A nanobody against a putative zinc ribbon protein from Daejeonella

Target, a putative zinc ribbon domain-containing protein: MENKNLCQSCSMPIEIDHVKGSEIDGSKSSEYCMYCYENGAFKEPGMSLGQMISVVETQMEKMNLPLKLIEASINKIPKLSRWKI

Starting nanobody (VHH): EVQLVESGGGLVQAGGSLRLSCAASGFTIGSYDTYWYRQAPGKEREWVAAILRRGIILYADSVKGRFTISRDNSKNTVYLQMNSLKPEDTAVYYCNVYDISLSGREVDYWGQGTQVTVSS

Co-folded model of the target and the binder:
């Protein structure tokens, strides 16, 4: 299985610092991207799993990515730590 | 007017099967992502399955292999076939249509739910 440093909310790669979210002390998050997480909290804390799936689907369609890649990314989302309860 | 109506719930013995329907009116269900959720008494609402507008299908681990989601566009209806039912599947099942289109239009419709009770 391929190991990647992925946002645990939306599955976006967060290998470079400027796409990482921020903690309340200003340090970079090791778990979440800047689009999901800021100042130590989720930007959309009430977002459901279905809402996140739809957002990621729409963003990848905007990027003209093939359906197979979209499916692969979306299949990861329910397994990310934000959504596992 | 936009409406989602769930049906097909009821009382069933463990190991049994039920087929839930989510019938849409006022919009074309196949143009949107459709989700099934469930909520047992005293518990938080839990995602169960999804069928996306482009045909991608997803299941929660707790139901994978037992439940099958499908869509019939000619009847404007999404189905959840539930096999090998267990007492822990007891819940109110909700149909949800959620989507944010490329134009930024947000859609978030819910049905009123259908009760599923699985006795041991």
């Amino acid at each position: 299985m391929e190991n990647k440093n992925l946002c645990q909310s939306c599955s976006m790669p967060i290998e470079i610092d400027h796409v990482k979210g921020s903690e309340i002390d200003g340090s970079k998050s090791s778990e979440y991207c800047m689009y999901c997480y800021e100042n130590g909290a989720f930007k959309e804390p009430g977002m459901s799993l279905g809402q996140m799936i739809s957002v990621v689907e729409t963003q990848m369609e905007k990027m003209n990515l093939p359906l197979k890649l979209i499916e692969a990314s979306i299949n990861k989302i329910p397994k990310l730590s934000r959504w596992k309860i | 007017e936009v409406q989602l109506v769930e049906s097909g719930g009821g009382l069933v013995q463990a190991g049994g099967s039920l087929r839930l329907s989510c019938a849409a009116s006022g919009f074309t269900i196949g143009s949107y992502d459709t989700y099934w959720y469930r909520q047992a008494p005293g518990k938080e609402r839990e995602w169960v399955a999804a069928i996306l507008r482009r045909g991608i299908i997803l299941y929660a681990d707790s139901v994978k292999g037992r439940f099958t989601i499908s869509r019939d566009n000619s009847k404007n209806t999404v189905y959840l076939q539930m096999n090998s039912l267990k007492p822990e599947d007891t819940a109110v099942y909700y149909c949800n249509v959620y989507d944010i289109s490329l134009s930024g239009r947000e859609v978030d419709y819910w049905g009123q739910g259908t009760q599923v009770t699985v006795s041991s």

The site was a helical surface of the target, with a hydrophobic patch (L49, I53, L67, I74, P78) beside a polar stretch (S54, E57, T58, E61, K62). The nanobody laid CDR2 and framework residue W47 over the patch, held Y35 and Y37 against target G50, and ran CDR3 along the helix from target Q51 to K62. Numbering is sequential along each chain and follows no antibody scheme.

Nothing here was measured: the structures were computed, and every statement about binding is a prediction drawn from the modeled interface. Each round made replacements in the parent sequence, meaning the best nanobody so far, and was judged against it.

Round 1. D33→R replaced a CDR1 aspartate that sat close to the like charge of target E57. The change was predicted to boost binding and entered the parent sequence. The arginine lay against target S54 and E57, formed salt bridges with E57 and E61, and hydrogen-bonded to T58, although binder R53 and R54 gave up their bridges to E57 and E61, respectively. Removing a negative charge from beside this acidic stretch probably accounted for much of the gain.

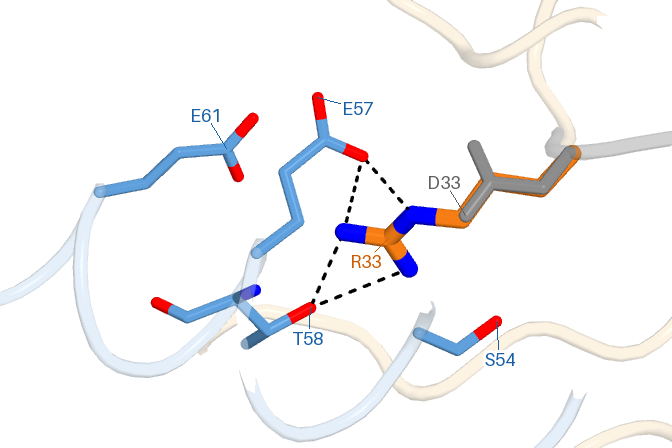
D33→R with target S54, E57, T58 and E61, showing the old side chain in gray, the new one in orange and target residues in blue. Each close-up shows one of several predicted models, with close polar atoms joined by dashes; only those that persist from model to model count as bonds in the text.

Round 2. Y98→R and L102→M altered CDR3, where the tyrosine rested on target Q51 and S54 and the leucine on K62. The variant was expected to be a far weaker binder. It could not be placed reliably on the target. Losing the aromatic ring against the helix is a plausible cause, but the two replacements cannot be separated.

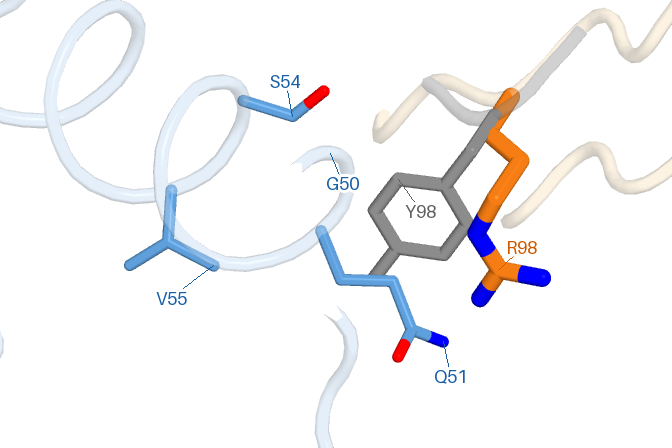
Y98→R beside target G50, Q51, S54 and V55.

Round 3. R33→Q, L52→M and L102→Y came together. R33 had bridged to target E57 and E61, L52 in CDR2 had leaned on target I53 and E57, and L102 had met target K62. The set was predicted to diminish binding sharply. With no dependable model of the complex, there were no new contacts to show which change mattered.

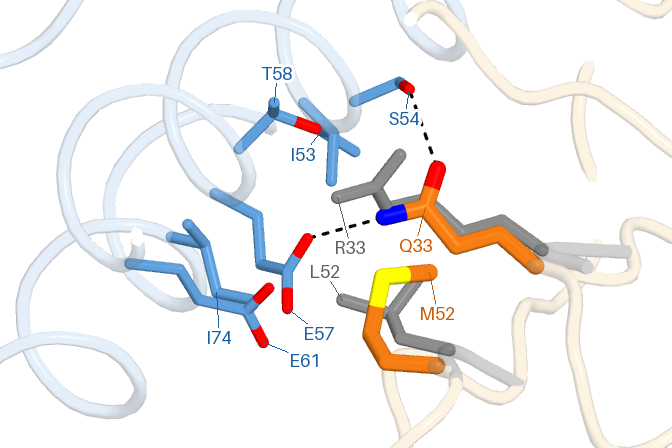
R33→Q and L52→M among target I53, S54, E57, T58, E61 and I74.

Round 4. L58→V shortened a CDR2 side chain touching target I53, I74 and N75, while L102→F enlarged the one beside target K62. This pair was expected to help, and both were carried forward. V58 met target N75 and P78, and F102 spread across T58, E61 and K62, keeping the backbone hydrogen bond to K62. Binder W47 also reached target I53, and binder L52 reached I74. A closer fit over the hydrophobic patch, the broader ring, or both may have been responsible.

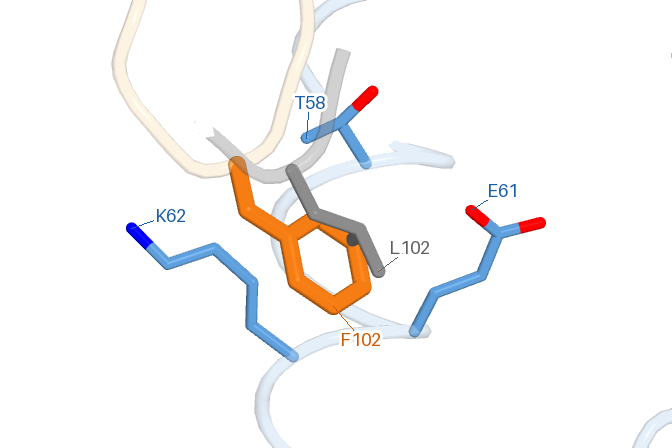
L102→F next to target T58, E61 and K62.

Round 5. I57→W changed a CDR2 residue that only grazed target N75, and F102→M replaced the ring lying over target T58, E61 and K62. The combination was expected to hurt, so the parent sequence stood. Tryptophan gained no real contact for its bulk, while methionine kept E61 and K62 but lost T58. These small differences did not clearly explain the result.

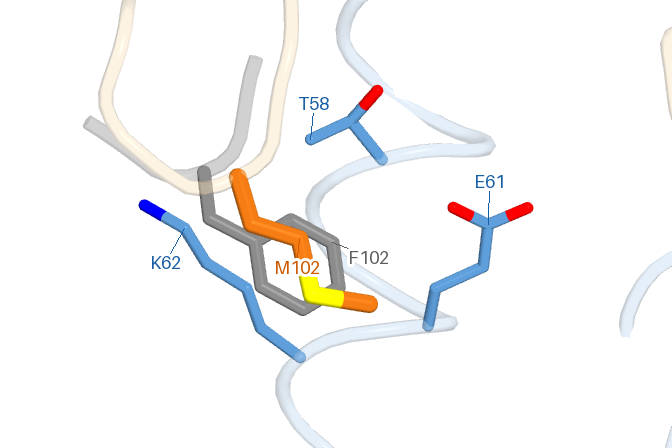
F102→M with target T58, E61 and K62.

Round 6. V58→I, I100→R and F102→R changed residues that touched, in turn, target N75 and P78, target S54 and V55, and target T58, E61 and K62. The design was expected to be a weaker binder. I58 contacted target I53, I74 and N75. R100 traded its place on the helix for a salt bridge with target E44, and R102 sat near the positive charge of target K62. That repulsion and the loss of nonpolar contact in CDR3 may have outweighed the new bridge.

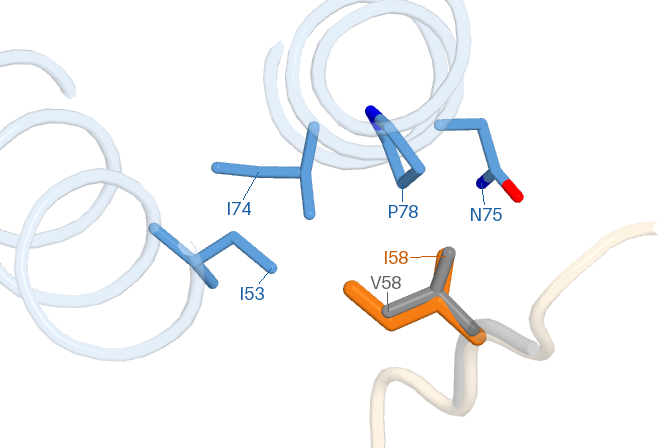
V58→I amid target I53, I74, N75 and P78.

Round 7. D99→H replaced a CDR3 residue in only glancing contact with target S54. It was predicted to diminish binding. Histidine was just as peripheral, but binder Y35 and the backbone of Y98 lost their hydrogen bonds to S54. Although binder R33 gained a bond to that serine and V58 reached target I74, the cost may have come indirectly from rearrangement around S54.

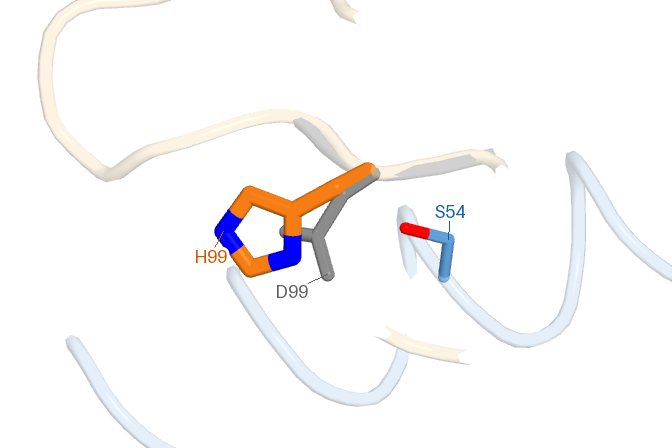
D99→H near target S54.

Round 8. V58→G removed the side chain resting against target N75 and P78. This single replacement was expected to hurt badly, and no convincing arrangement of the complex emerged. Glycine offers no side chain to bury and loosens the backbone, so either the fit on the target or the shape of CDR2 could have suffered.

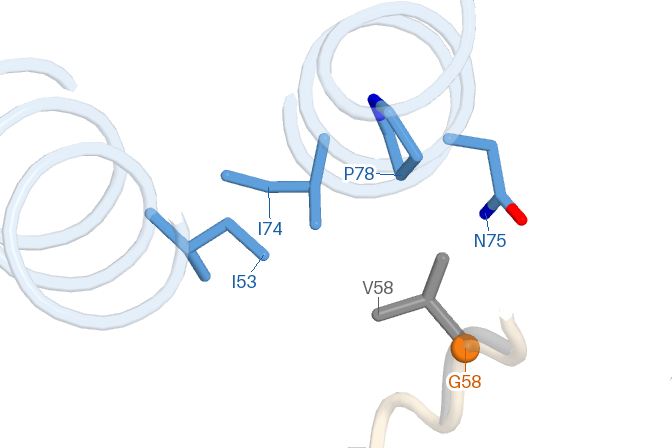
V58→G, with the variant laid onto the earlier design's pose, beside target I53, I74, N75 and P78.

Round 9. Y35→R was combined with D99→L and F102→N. The CDR1 tyrosine had lain against target G50 and I53, hydrogen-bonding to the G50 backbone and to S54. D99 had skimmed target S54, and F102 had covered target T58, E61 and K62. Together the replacements were predicted to diminish binding greatly, and the nanobody's position became uncertain. Flexible, charged arginine seems a poor substitute for a closely fitted tyrosine, though the other changes may have contributed.

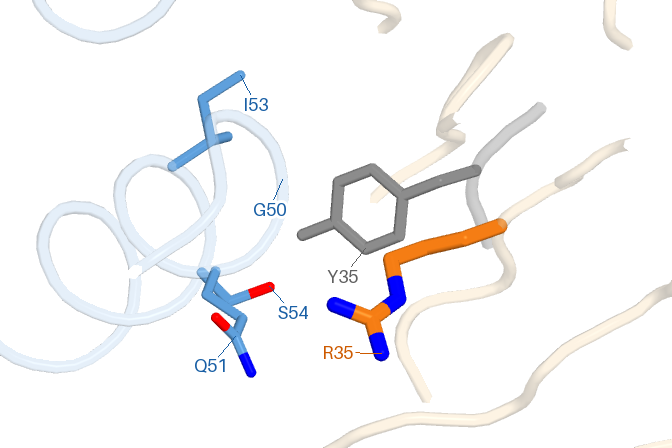
Y35→R with target G50, Q51, I53 and S54.

Round 10. F102→V put a small branched side chain in place of the ring over target T58, E61 and K62. Predicted binding was essentially unchanged, and the parent sequence kept phenylalanine. Valine touched only K62, which suggests that the ring's wider coverage was worth little by itself.

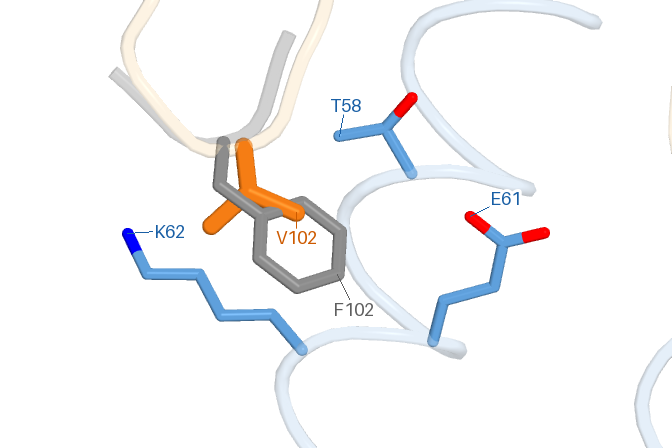
F102→V alongside target T58, E61 and K62.

Round 11. R33→K, Y35→V and F102→Y altered the arginine paired with target E57 and E61, the tyrosine bonded to target G50 and S54, and the ring beside target K62. A much weaker binder was expected, and modeling gave no trustworthy complex. Valine cannot supply tyrosine's reach or hydroxyl, making position 35 a reasonable suspect again, but it was not changed alone.

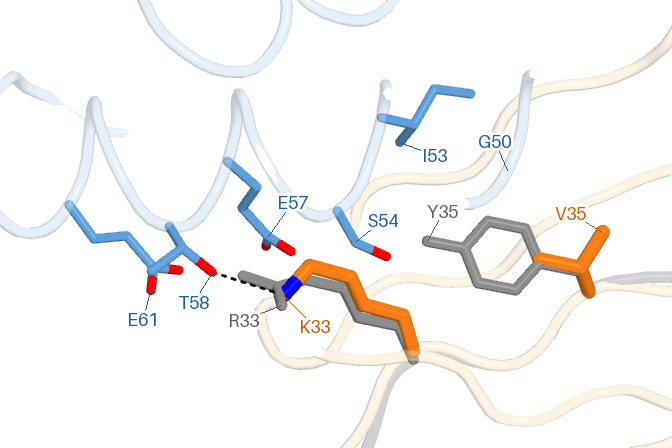
R33→K and Y35→V with target G50, I53, S54, E57, T58 and E61.

Round 12. R33→N, I100→V and D108→N were made together. R33 had formed salt bridges with target E57 and E61, I100 had sat on target S54 and V55, and D108 in CDR3 had brushed target Q51. The trio was predicted to boost binding and became part of the parent sequence. N33 hydrogen-bonded to target S54 and E57, V100 preserved the isoleucine's contacts, and N108 stayed marginal. Binder R53 regained its bridge to target E57 and Y37 settled against target S48, although binder D99 now lay near E57, and binder L52 and V58 lost touch with E57 and N75, respectively. Position 33 evidently did not need a positive charge. A compact amide may have left room for R53, but no single replacement can take the credit.

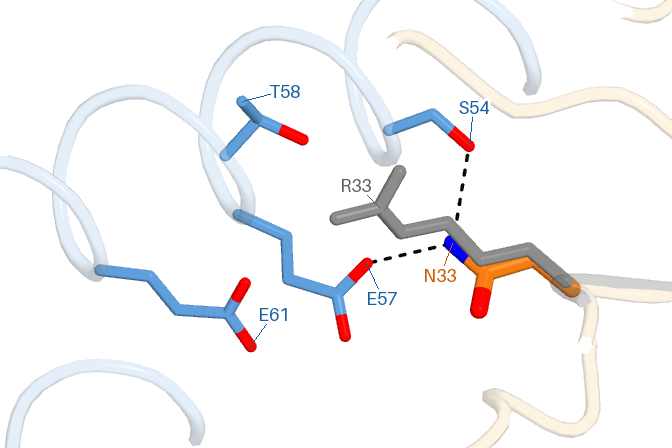
R33→N facing target S54, E57, T58 and E61.

Round 13. S101→D and E106→T changed two CDR3 residues, the serine scarcely reaching target T58 and the glutamate making no lasting contact with the target. The pair was expected neither to help nor to hurt, and was not kept. D101 remained at the fringe of T58 and T106 stayed clear of the target.

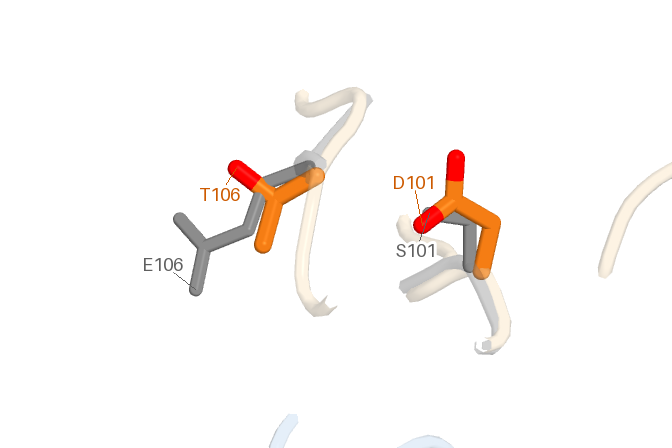
S101→D and E106→T, with no target residue close enough to be drawn.

Round 14. E106→T was made alone, again replacing a glutamate with no steady partner on the target. This time it was predicted to diminish binding steeply. Threonine made no steady contact either, yet binder N33 and Y35 lost their hydrogen bonds to target S54, while the V100 backbone gained one. An indirect effect on loop shape is possible, though the contacts do not explain so large a loss. S101→D apparently compensated in round 13, perhaps by restoring the loop's negative charge.

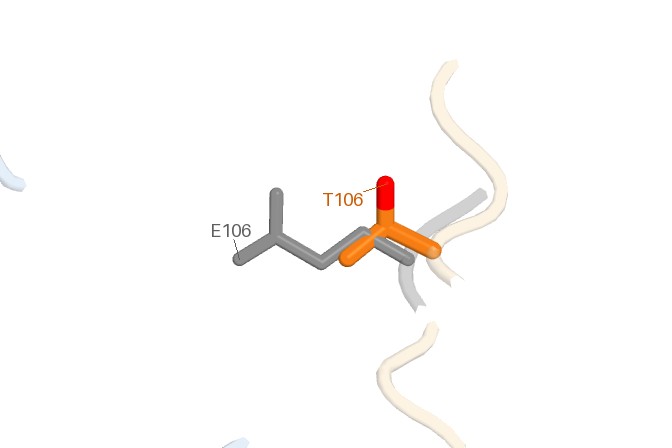
E106→T, with no target residue near enough to appear.

Round 15. I56→V and I57→A trimmed CDR2, and F102→Y added a hydroxyl in CDR3. I56 had nestled against target L67, I70 and E71, I57 had lightly met target N75, and F102 had spanned target T58, E61 and K62. The changes were expected to hurt severely, and the binding geometry was left unresolved. Reduced hydrophobic contact at position 56 is one explanation. Tyrosine at 102 is another, since it also appeared in rounds 3 and 11, though never alone.

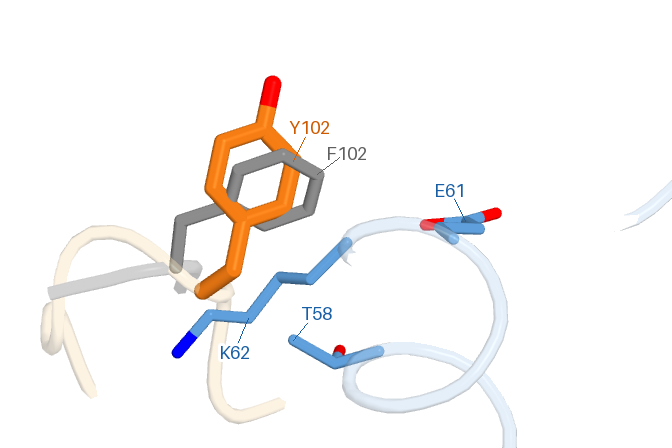
F102→Y, with the variant laid onto the earlier design's pose, near target T58, E61 and K62.

Round 16. Y98→Q replaced the ring lying on target Q51 and S54, at a position whose backbone also hydrogen-bonded to S54. The result was expected to be a far weaker binder, with no reliable placement on the target. Since glutamine could in principle make the same backbone bond, the aromatic side chain was probably what mattered, as a contact surface or as a support for CDR3.

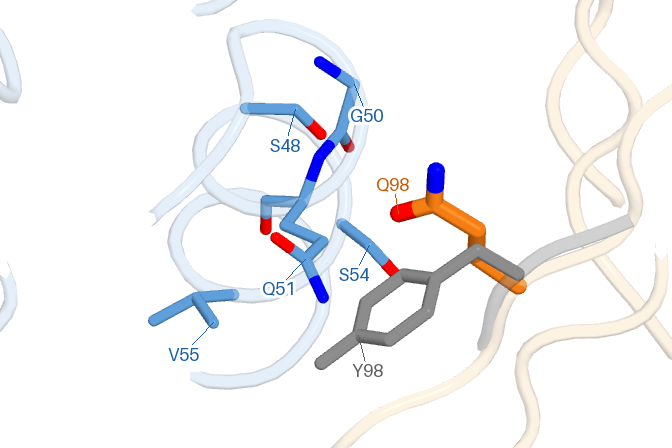
Y98→Q among target S48, G50, Q51, S54 and V55.

Round 17. L52→F, Y98→V and F102→I changed the leucine against target I53 and I74, the tyrosine on target Q51 and S54, and the ring by target K62. They were predicted to diminish binding heavily, and no credible complex was obtained. Given rounds 10 and 16, losing Y98 is a likelier cause than isoleucine at 102, and phenylalanine may also have crowded position 52.

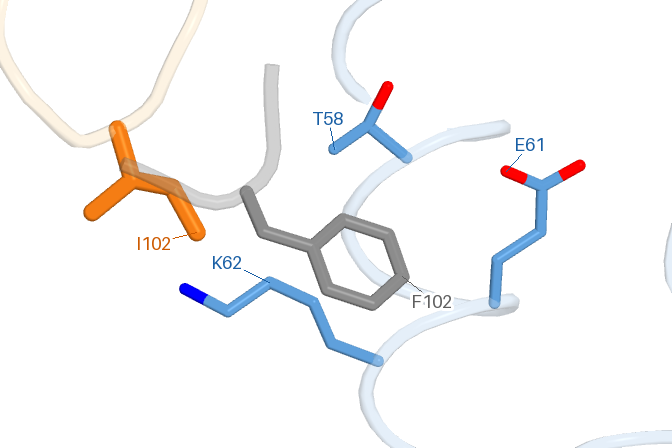
F102→I, with the variant laid onto the earlier design's pose, beside target T58, E61 and K62.

Round 18. R54→E, D99→E and S101→G were combined. R54 in CDR2 had bridged to target E61 and leaned on L67, D99 had sat near target E57, and S101 had just reached target T58. The set was expected to hurt greatly. The nanobody was modeled in a different pose, with E54 bridging to target K76, E99 against target M12 and P13, and the G101 backbone bonded to target Q59. Reversing the charge opposite target E61 plausibly disfavored the original pose, though that replacement was not isolated.

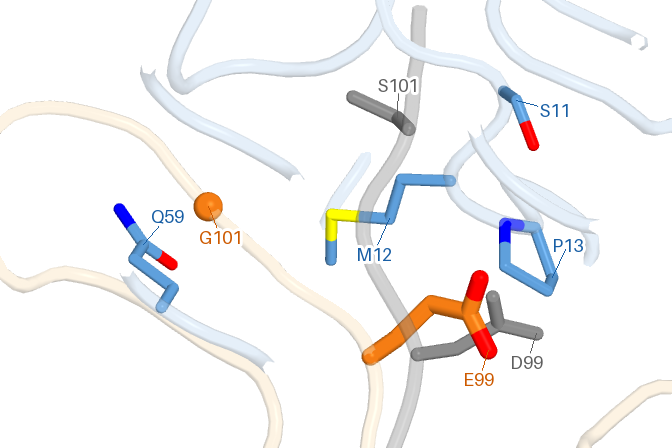
D99→E and S101→G, with the old binder laid onto the new pose, near target S11, M12, P13 and Q59.

The best design overall was the parent sequence established in round 12: EVQLVESGGGLVQAGGSLRLSCAASGFTIGSYNTYWYRQAPGKEREWVAAILRRGIIVYADSVKGRFTISRDNSKNTVYLQMNSLKPEDTAVYYCNVYDVSFSGREVNYWGQGTQVTVSS

It differed from the start by D33→N, L58→V, I100→V, L102→F and D108→N, and was expected to be a much stronger binder, although confidence in its modeled interface was only moderate.

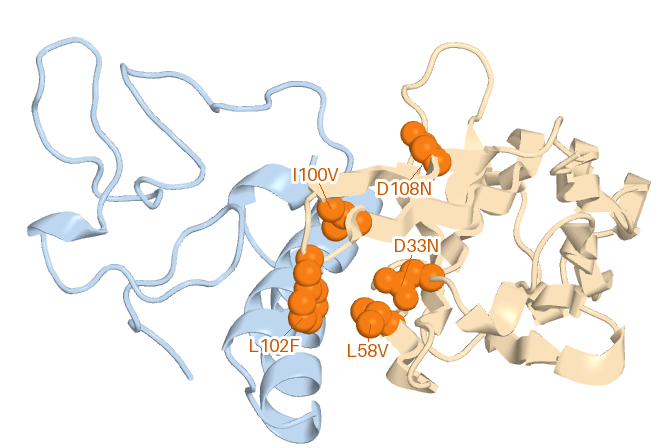
The whole final complex, with the target in pale blue, the binder in pale orange and side chains that differ from the start as orange spheres.

For this target, the predictions favored tyrosines at binder positions 35 and 98, set against the helix around target G50 to S54, with the firmest evidence for Y98. Opposite target E57 and E61, they favored a non-acidic hydrogen-bonding residue at 33, asparagine in the best design, alongside binder R53 and R54. The hydrophobic patch was best covered by aliphatic side chains at binder 52, 56 and 58. Framework Y37 and W47 added contact, as did a salt bridge from binder D61 to target K79, but these were never varied. In CDR3, a branched nonpolar residue suited 100, and phenylalanine and valine served about equally at 102.

The predictions argued against aspartate at 33, glycine at 58, histidine at 99, loss of the ring at 98, and an uncompensated threonine at 106, even though that position lay off the interface. Less directly, because these came with other replacements, they also disfavored losing Y35, an acid at 54, arginines at 100 and 102, and tyrosine at 102.